The binder covers a patch of an XRE family transcriptional regulator from Bacteroidales, made of helical surface and an adjoining loop. Basic side chains lie here among polar and nonpolar ones. The binder is an antibody Fv with a heavy chain (HC) and a light chain (LC), numbered sequentially along each chain. Residues without a chain label belong to the target. Every structure and binding outcome here comes from prediction, and none from measurement.

Target sequence: MTSKRQFNTIGELLEALSPYISARALARIVGMNESQMLQYKAGIKKISPANIACINEKLRTFAVKLQEFIQKDA

Starting design: VH: EVKLVESGGDLVKPGGSLKLSCAASGFTFSDYYMSWVRQTPDKRLEWVATISDDGDDTYYPDSVKGRFTISRDNAKNTLYLQIDSLKSEDTAIYFCARHPGDDDREYWGQGTSVTVSS VL: DIVMTQSPATLSVTPGDRVSLSCRASQTVGEVFHWYQQKSHESPRLLIKFADIRESGIPSRFSGSGSGSDFTLSINSVEPEDVGVYYCQNLNRRPWTFGGGTKLEIK

Predicted complex (target, then binder):
Amino acid sequence: MTSKRQFNTIGELLEALSPYISARALARIVGMNESQMLQYKAGIKKISPANIACINEKLRTFAVKLQEFIQKDA
Amino acid sequence: EVKLVESGGDLVKPGGSLKLSCAASGFTFSDYYMSWVRQTPDKRLEWVATISDDGDDTYYPDSVKGRFTISRDNAKNTLYLQIDSLKSEDTAIYFCARHPGDDDREYWGQGTSVTVSS
Amino acid sequence: DIVMTQSPATLSVTPGDRVSLSCRASQTVGEVFHWYQQKSHESPRLLIKFADIRESGIPSRFSGSGSGSDFTLSINSVEPEDVGVYYCQNLNRRPWTFGGGTKLEIK
């Protein structure tokens, strides 16, 4: 059994999410400008520690919110 | 007004070296990633180097790695490209480019011409 | 390396025509993809960033579409000033490769 892993770079996070959530979708989920997130994906902008913290907080909130979308079991 | 002005292009022999410069003005240079892109005589474009805003990270394609060195002096608002062991295929116009910020646009200089000929 | 293939190589049009330029990537680049315009004796300029975001100051007649590996630049009413070469670029994976270009000319 493995615990939750953390990604060392924004690029690693974006790559791991890419089969499920696009860079644009992640930007919308965390309330960040889409072009800014795509710049992180392209590797032409460094992410600040404050923006890492913001993404982490918004992702935790989104994970909780996803429970609300679960349909009633048939 | 954002300006990028390249200089240092010259006619050189194979095996020689050049140092290209790009003088930046009209923006906070230290906030931006910068790149060099070259255009060969057949009009093909090739990315050749990128440097992070603080200069700590540099990236090159395999075609120039080990021969090209990108650097920057944020106190002088200047980007550099050291080109060593020049080959005939390095003949090109070399453009300096500023990558965009959040709401900023991408800017390119006018280029400096490098010709490698025996 | 990701190969970017542009078609057609040359496109001859009449002013007012609606035209489409194609760029195909050899593997997916998602939306990390740019279109450039280069007029004669000028440096390239960014037209469309990240597949469909028009750069500041670019006329609304230019638009980009597509994702993954298949991309289109559209000009809905070509003007004489649009003559030049159009390049696409992959920024999803280094090296950031460009297409070979499409030359747009007025007949």

In the starting model, HC Y33 lies against loop residues I44, K45 and K46, while LC V32 and LC F50 cover the helix from L38 to A42. Acidic binder residues pair with R24, K45 and K46. Each variant is compared with the parent sequence, the best design up to that point.

## HC 52 and LC 53

Relative to the parent sequence, HC S52->E/LC I53->Q is predicted to bind about the same. HC S52 only grazes K46, and glutamate finds no stable partner despite the nearby positive charge. LC 53 stays in faint contact with R24 and S35 and now brushes L38. Elsewhere, LC L91 settles against A42, while LC R94 loses its hydrogen bond to the G43 backbone. Neither edit is kept.

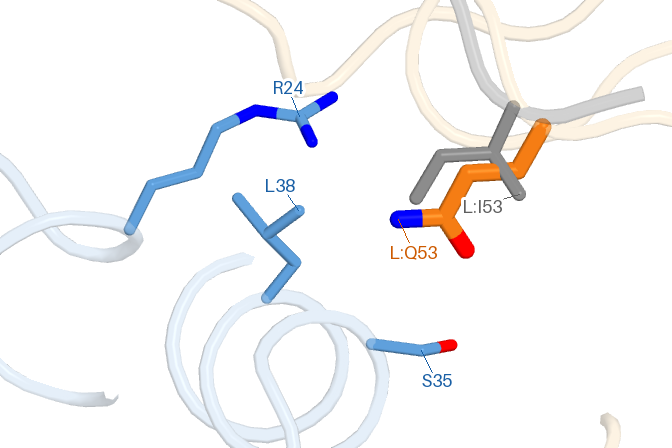
LC I53->Q near R24, S35 and L38, with the old side chain gray, the new one orange and target residues blue. The close-ups each come from a single predicted structure, whose polar contacts are dashed; a bond that most other predictions lack is treated as absent in the text.

## HC 33 and LC 32

The HC Y33->F/LC V32->L variant binds the target better, by prediction. Phenylalanine keeps the ring against I44, K45 and K46 and adds G43, so the tyrosine hydroxyl appears unnecessary. In CDR-L1, the longer leucine covers K41 and A42, as valine does. Both edits may improve the nonpolar fit, though their contributions cannot be separated. Both enter the parent sequence.

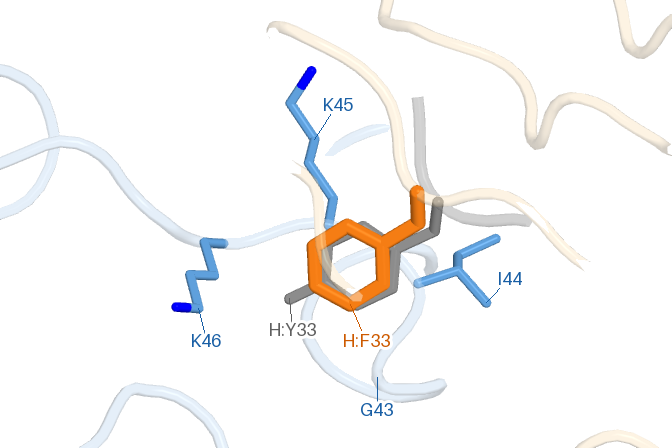
HC Y33->F beside G43, I44, K45 and K46.

## HC 99, HC 102 and LC 94

Next to the parent sequence, HC H99->T/HC D102->Y/LC R94->K is expected to bind worse. The smaller threonine scarcely reaches I44, and neighboring HC P100 also loses its hold there. Tyrosine at HC 102 gives up Q36 and the K45 salt bridge to rest on N33. LC 94 loses its faint contact with A42 and G43. Uncovering hydrophobic I44 is a plausible cost, but no edit is isolated, and all are dropped.

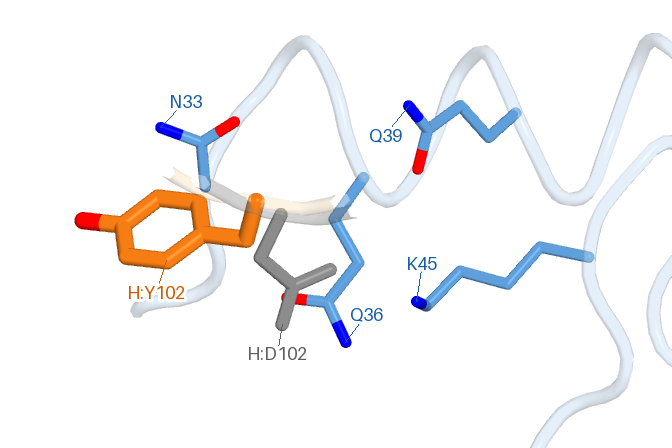
HC D102->Y with N33, Q36, Q39 and K45.

## Aspartate at HC 52, leucine at LC 53

With HC S52->D/LC I53->L, predicted affinity holds about level. The new aspartate forms a salt bridge with K46, as does HC D53, but HC D57 loses its own. The lysine seems simply to exchange partners within an already acidic CDR-H2. Leucine at LC 53 rests on S35 just as isoleucine does. The parent sequence stays.

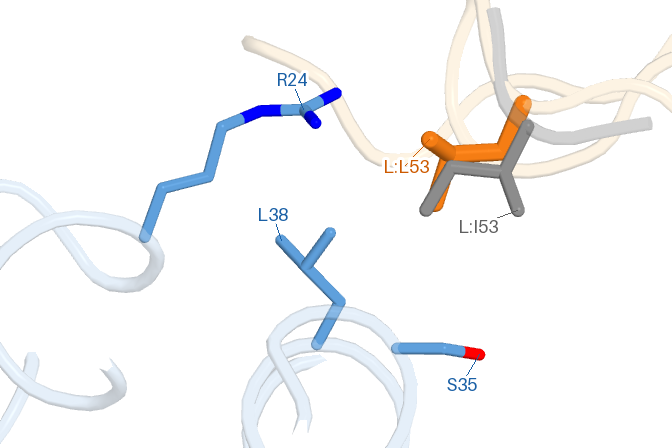
LC I53->L near R24, S35 and L38.

## Arginine at LC 32

LC L32->R is modelled as a far worse binder than the parent sequence. Leucine sits against K41 and A42, whereas the arginine variant yields no reliable bound structure, so its contacts cannot be read. A long, positive side chain probably fits poorly beside a lysine and a small nonpolar residue. Leucine is retained.

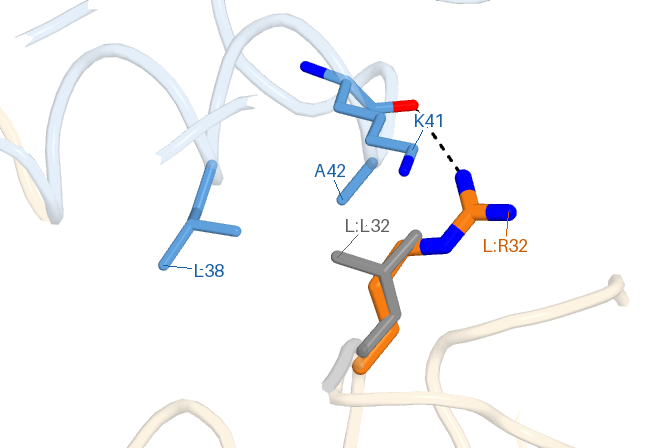
LC L32->R with L38, K41 and A42.

## LC 30, LC 33 and LC 92

Relative to the parent sequence, LC G30->D/LC F33->L/LC N92->Y is predicted to bind better. Where glycine makes no lasting contact, aspartate lies against K41 and forms a salt bridge with it. LC L32 also extends its contact to L38. LC 33 and LC 92 have no stable target contact before or after. The new charge pair is the most visible explanation, although the other edits could help by shaping the loops. All three are carried forward.

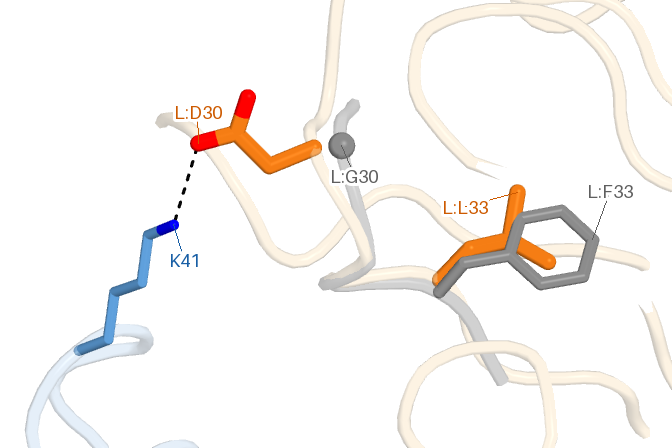
LC G30->D and LC F33->L, with the target's K41.

## LC 32 and LC 96

The LC L32->V/LC W96->F variant binds far worse in the prediction. Valine keeps K41 and A42 but no longer reaches L38. In CDR-L3, tryptophan rests on I44, while the smaller phenylalanine only skims I44 and A42. LC E31 switches its salt bridge from K41 to R24, and LC Y92 meets K41. Shrinking both side chains likely loosens the hydrophobic packing. The edits are discarded.

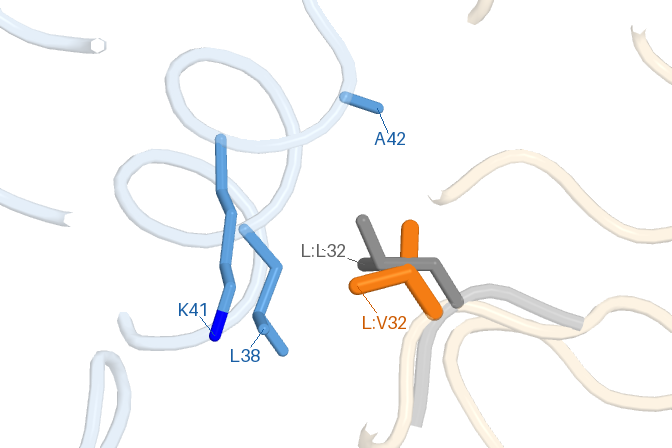
LC L32->V beside L38, K41 and A42.

## HC 101

Next to the parent sequence, HC G101->L is expected to bind worse. Glycine lightly touches Q39, whereas leucine lies against K45. HC D102 gains a backbone hydrogen bond to Q39 and HC D103 a hydrogen bond to N33, while LC I53 leaves S35. These contacts do not clearly explain the decline. CDR-H3 may need glycine's flexibility or small size here, and glycine stays.

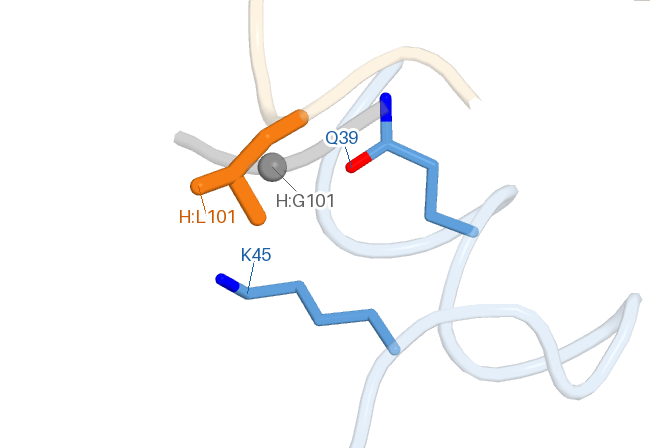
HC G101->L with Q39 and K45.

## LC 31 and LC 50

As a result of LC E31->G/LC F50->D, predicted affinity falls sharply. In the parent sequence, LC E31 touches L38 and pairs with K41. LC F50 covers L38 and Q39 and makes a backbone hydrogen bond with R24. The variant cannot be placed on the target with confidence. Removing a charge partner while replacing an aromatic ring with a carboxylate probably leaves the helix poorly matched. Neither edit is kept.

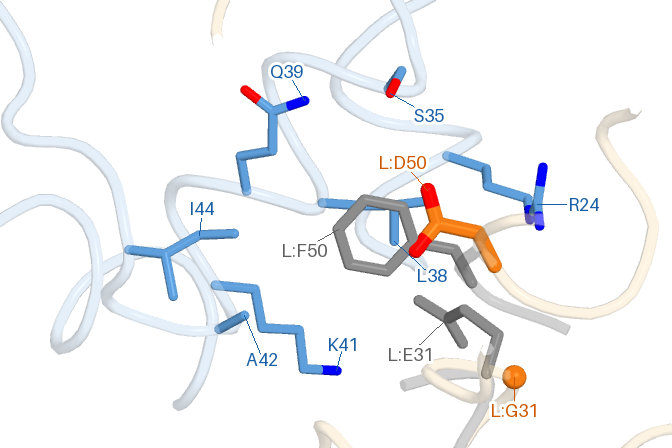
LC F50->D and LC E31->G with R24, S35, L38, Q39, K41, A42 and I44.

## LC 32 and LC 91

LC L32->V/LC L91->F is modelled as a far worse binder than the parent sequence. Valine holds only K41, giving up L38 and A42. Phenylalanine at LC 91 presses on A42 and I44, where leucine just grazes A42. LC D30 stops packing against K41, and LC E31 engages R24. The ring may crowd CDR-L1 aside. Both reversions to valine fare badly, which suggests a need for leucine's reach, though each comes with another edit. The parent sequence is unchanged.

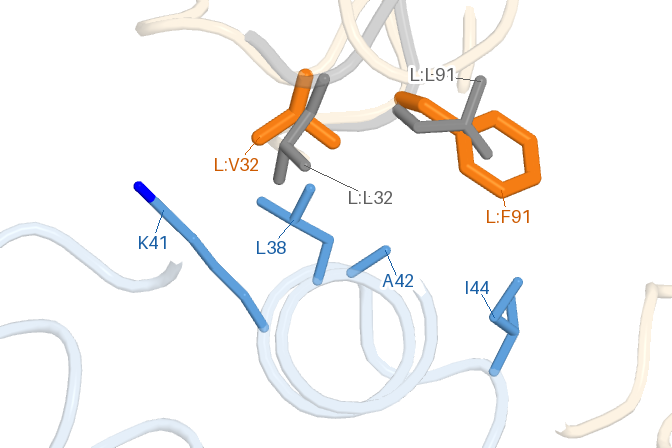
LC L32->V and LC L91->F near L38, K41, A42 and I44.

## HC 33 and HC 102

Relative to the parent sequence, HC F33->R/HC D102->M is predicted to bind far worse. Arginine keeps I44 but loses the ring's contact with K45 and K46. Methionine cannot replace the K45 salt bridge and finds no stable contact. Together the edits make the binder more positive opposite a lysine-rich loop, a likely mismatch. Both are dropped.

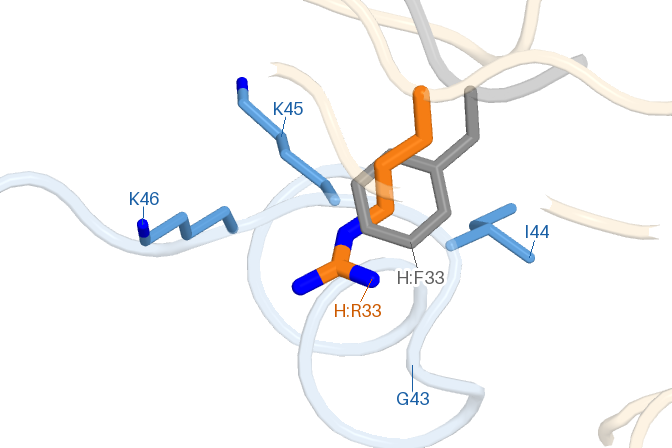
HC F33->R beside G43, I44, K45 and K46.

## Glutamines in CDR-H2

The HC S52->Q/HC D54->Q/HC D57->Q variant is computed to bind about equally well. HC 52 still only brushes K46, and HC 54 and HC 57 lose their salt bridges to it. However, HC D53 and HC D56 take over the pairing, and HC P100 gains contact with Q39. K46 appears content with whichever carboxylate is nearby. The parent sequence stays.

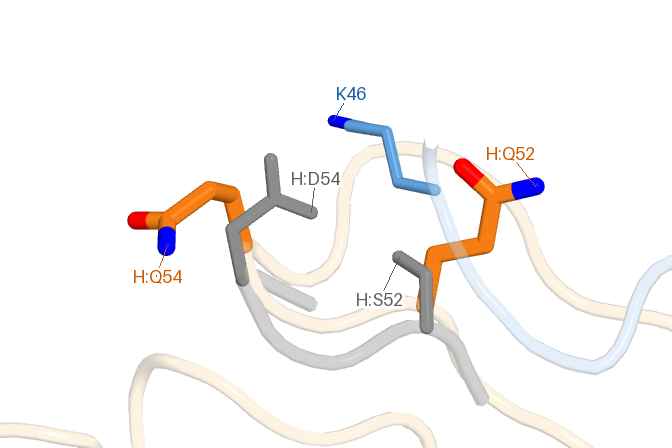
HC S52->Q and HC D54->Q near K46.

## LC 52, LC 91 and LC 94

Next to the parent sequence, LC D52->S/LC L91->Y/LC R94->G is expected to bind far worse. Serine reduces the R24 salt bridge to a hydrogen bond, and glycine loses arginine's light touch on A42 and G43. Tyrosine at LC 91 lands on I44, while HC P100 comes off it. As with phenylalanine there, a ring may disturb the existing packing, although the other edits could also be responsible. None is kept.

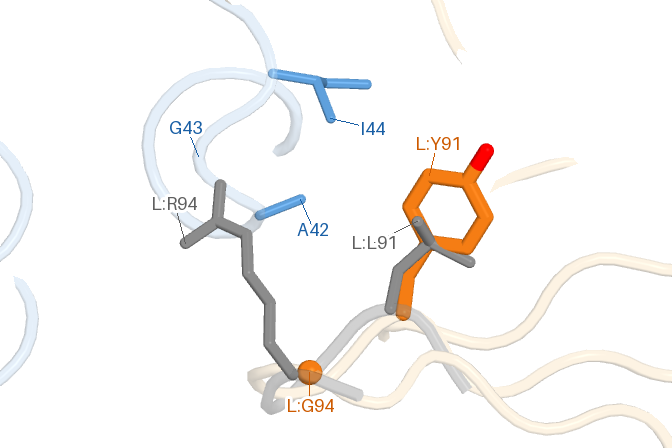
LC L91->Y and LC R94->G with A42, G43 and I44.

## Glycine at HC 102

With HC D102->G, predicted affinity is essentially unchanged. The K45 salt bridge disappears, and a backbone hydrogen bond to Q39 forms. The bridge thus seems replaceable, so its loss alone is unlikely to explain the earlier variants with tyrosine or methionine here. Aspartate remains in the parent sequence.

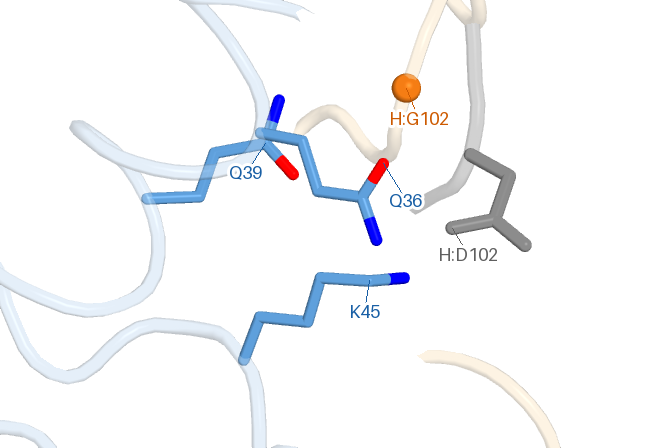
HC D102->G with Q36, Q39 and K45.

## HC 100

HC P100->L is modelled as a better binder than the parent sequence. Proline contacts I44, while leucine spans both I44 and Q39. HC G101 and HC D102 gain backbone hydrogen bonds to Q36, and HC D104 gains a hydrogen bond to S35. Leucine probably adds nonpolar coverage, and removing proline's constraint may let CDR-H3 settle along the helix. The edit is kept.

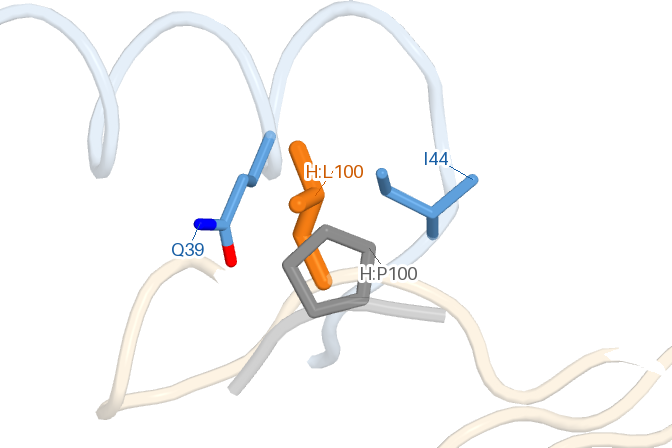
HC P100->L beside Q39 and I44.

## The resulting design

The best design carries HC Y33->F/HC P100->L and LC G30->D/LC V32->L/LC F33->L/LC N92->Y. It is predicted to bind far better than the starting design, with a confidently modelled interface.

Final sequence: VH: EVKLVESGGDLVKPGGSLKLSCAASGFTFSDYFMSWVRQTPDKRLEWVATISDDGDDTYYPDSVKGRFTISRDNAKNTLYLQIDSLKSEDTAIYFCARHLGDDDREYWGQGTSVTVSS VL: DIVMTQSPATLSVTPGDRVSLSCRASQTVDELLHWYQQKSHESPRLLIKFADIRESGIPSRFSGSGSGSDFTLSINSVEPEDVGVYYCQNLYRRPWTFGGGTKLEIK

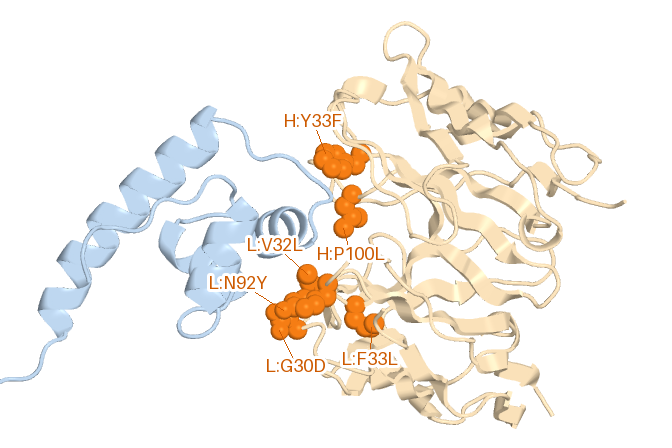
The final complex, with the target pale blue, the binder pale orange and side chains that differ from the start as orange spheres.

## What the target wants

The predictions favor close hydrophobic coverage of I44 and the helix from L38 to A42. Around I44, that means phenylalanine at HC 33, histidine at HC 99, leucine at HC 100 and tryptophan at LC 96. On the helix, it means leucine at LC 32 and an aromatic ring at LC 50. Glycine is preferred at HC 101, within a CDR-H3 that hydrogen-bonds to S35, Q36 and Q39.

Around this core, the models favor acidic partners: LC D30 and LC E31 for K41, LC D52 for R24, and some CDR-H2 carboxylate for K46. The exact K46 partner and the K45 salt bridge appear flexible.

The predictions argue against arginine at LC 32. On the less certain evidence of combined edits, they also disfavor arginine at HC 33, aspartate at LC 50, aromatic rings at LC 91, and smaller side chains at LC 32, LC 96 or HC 99.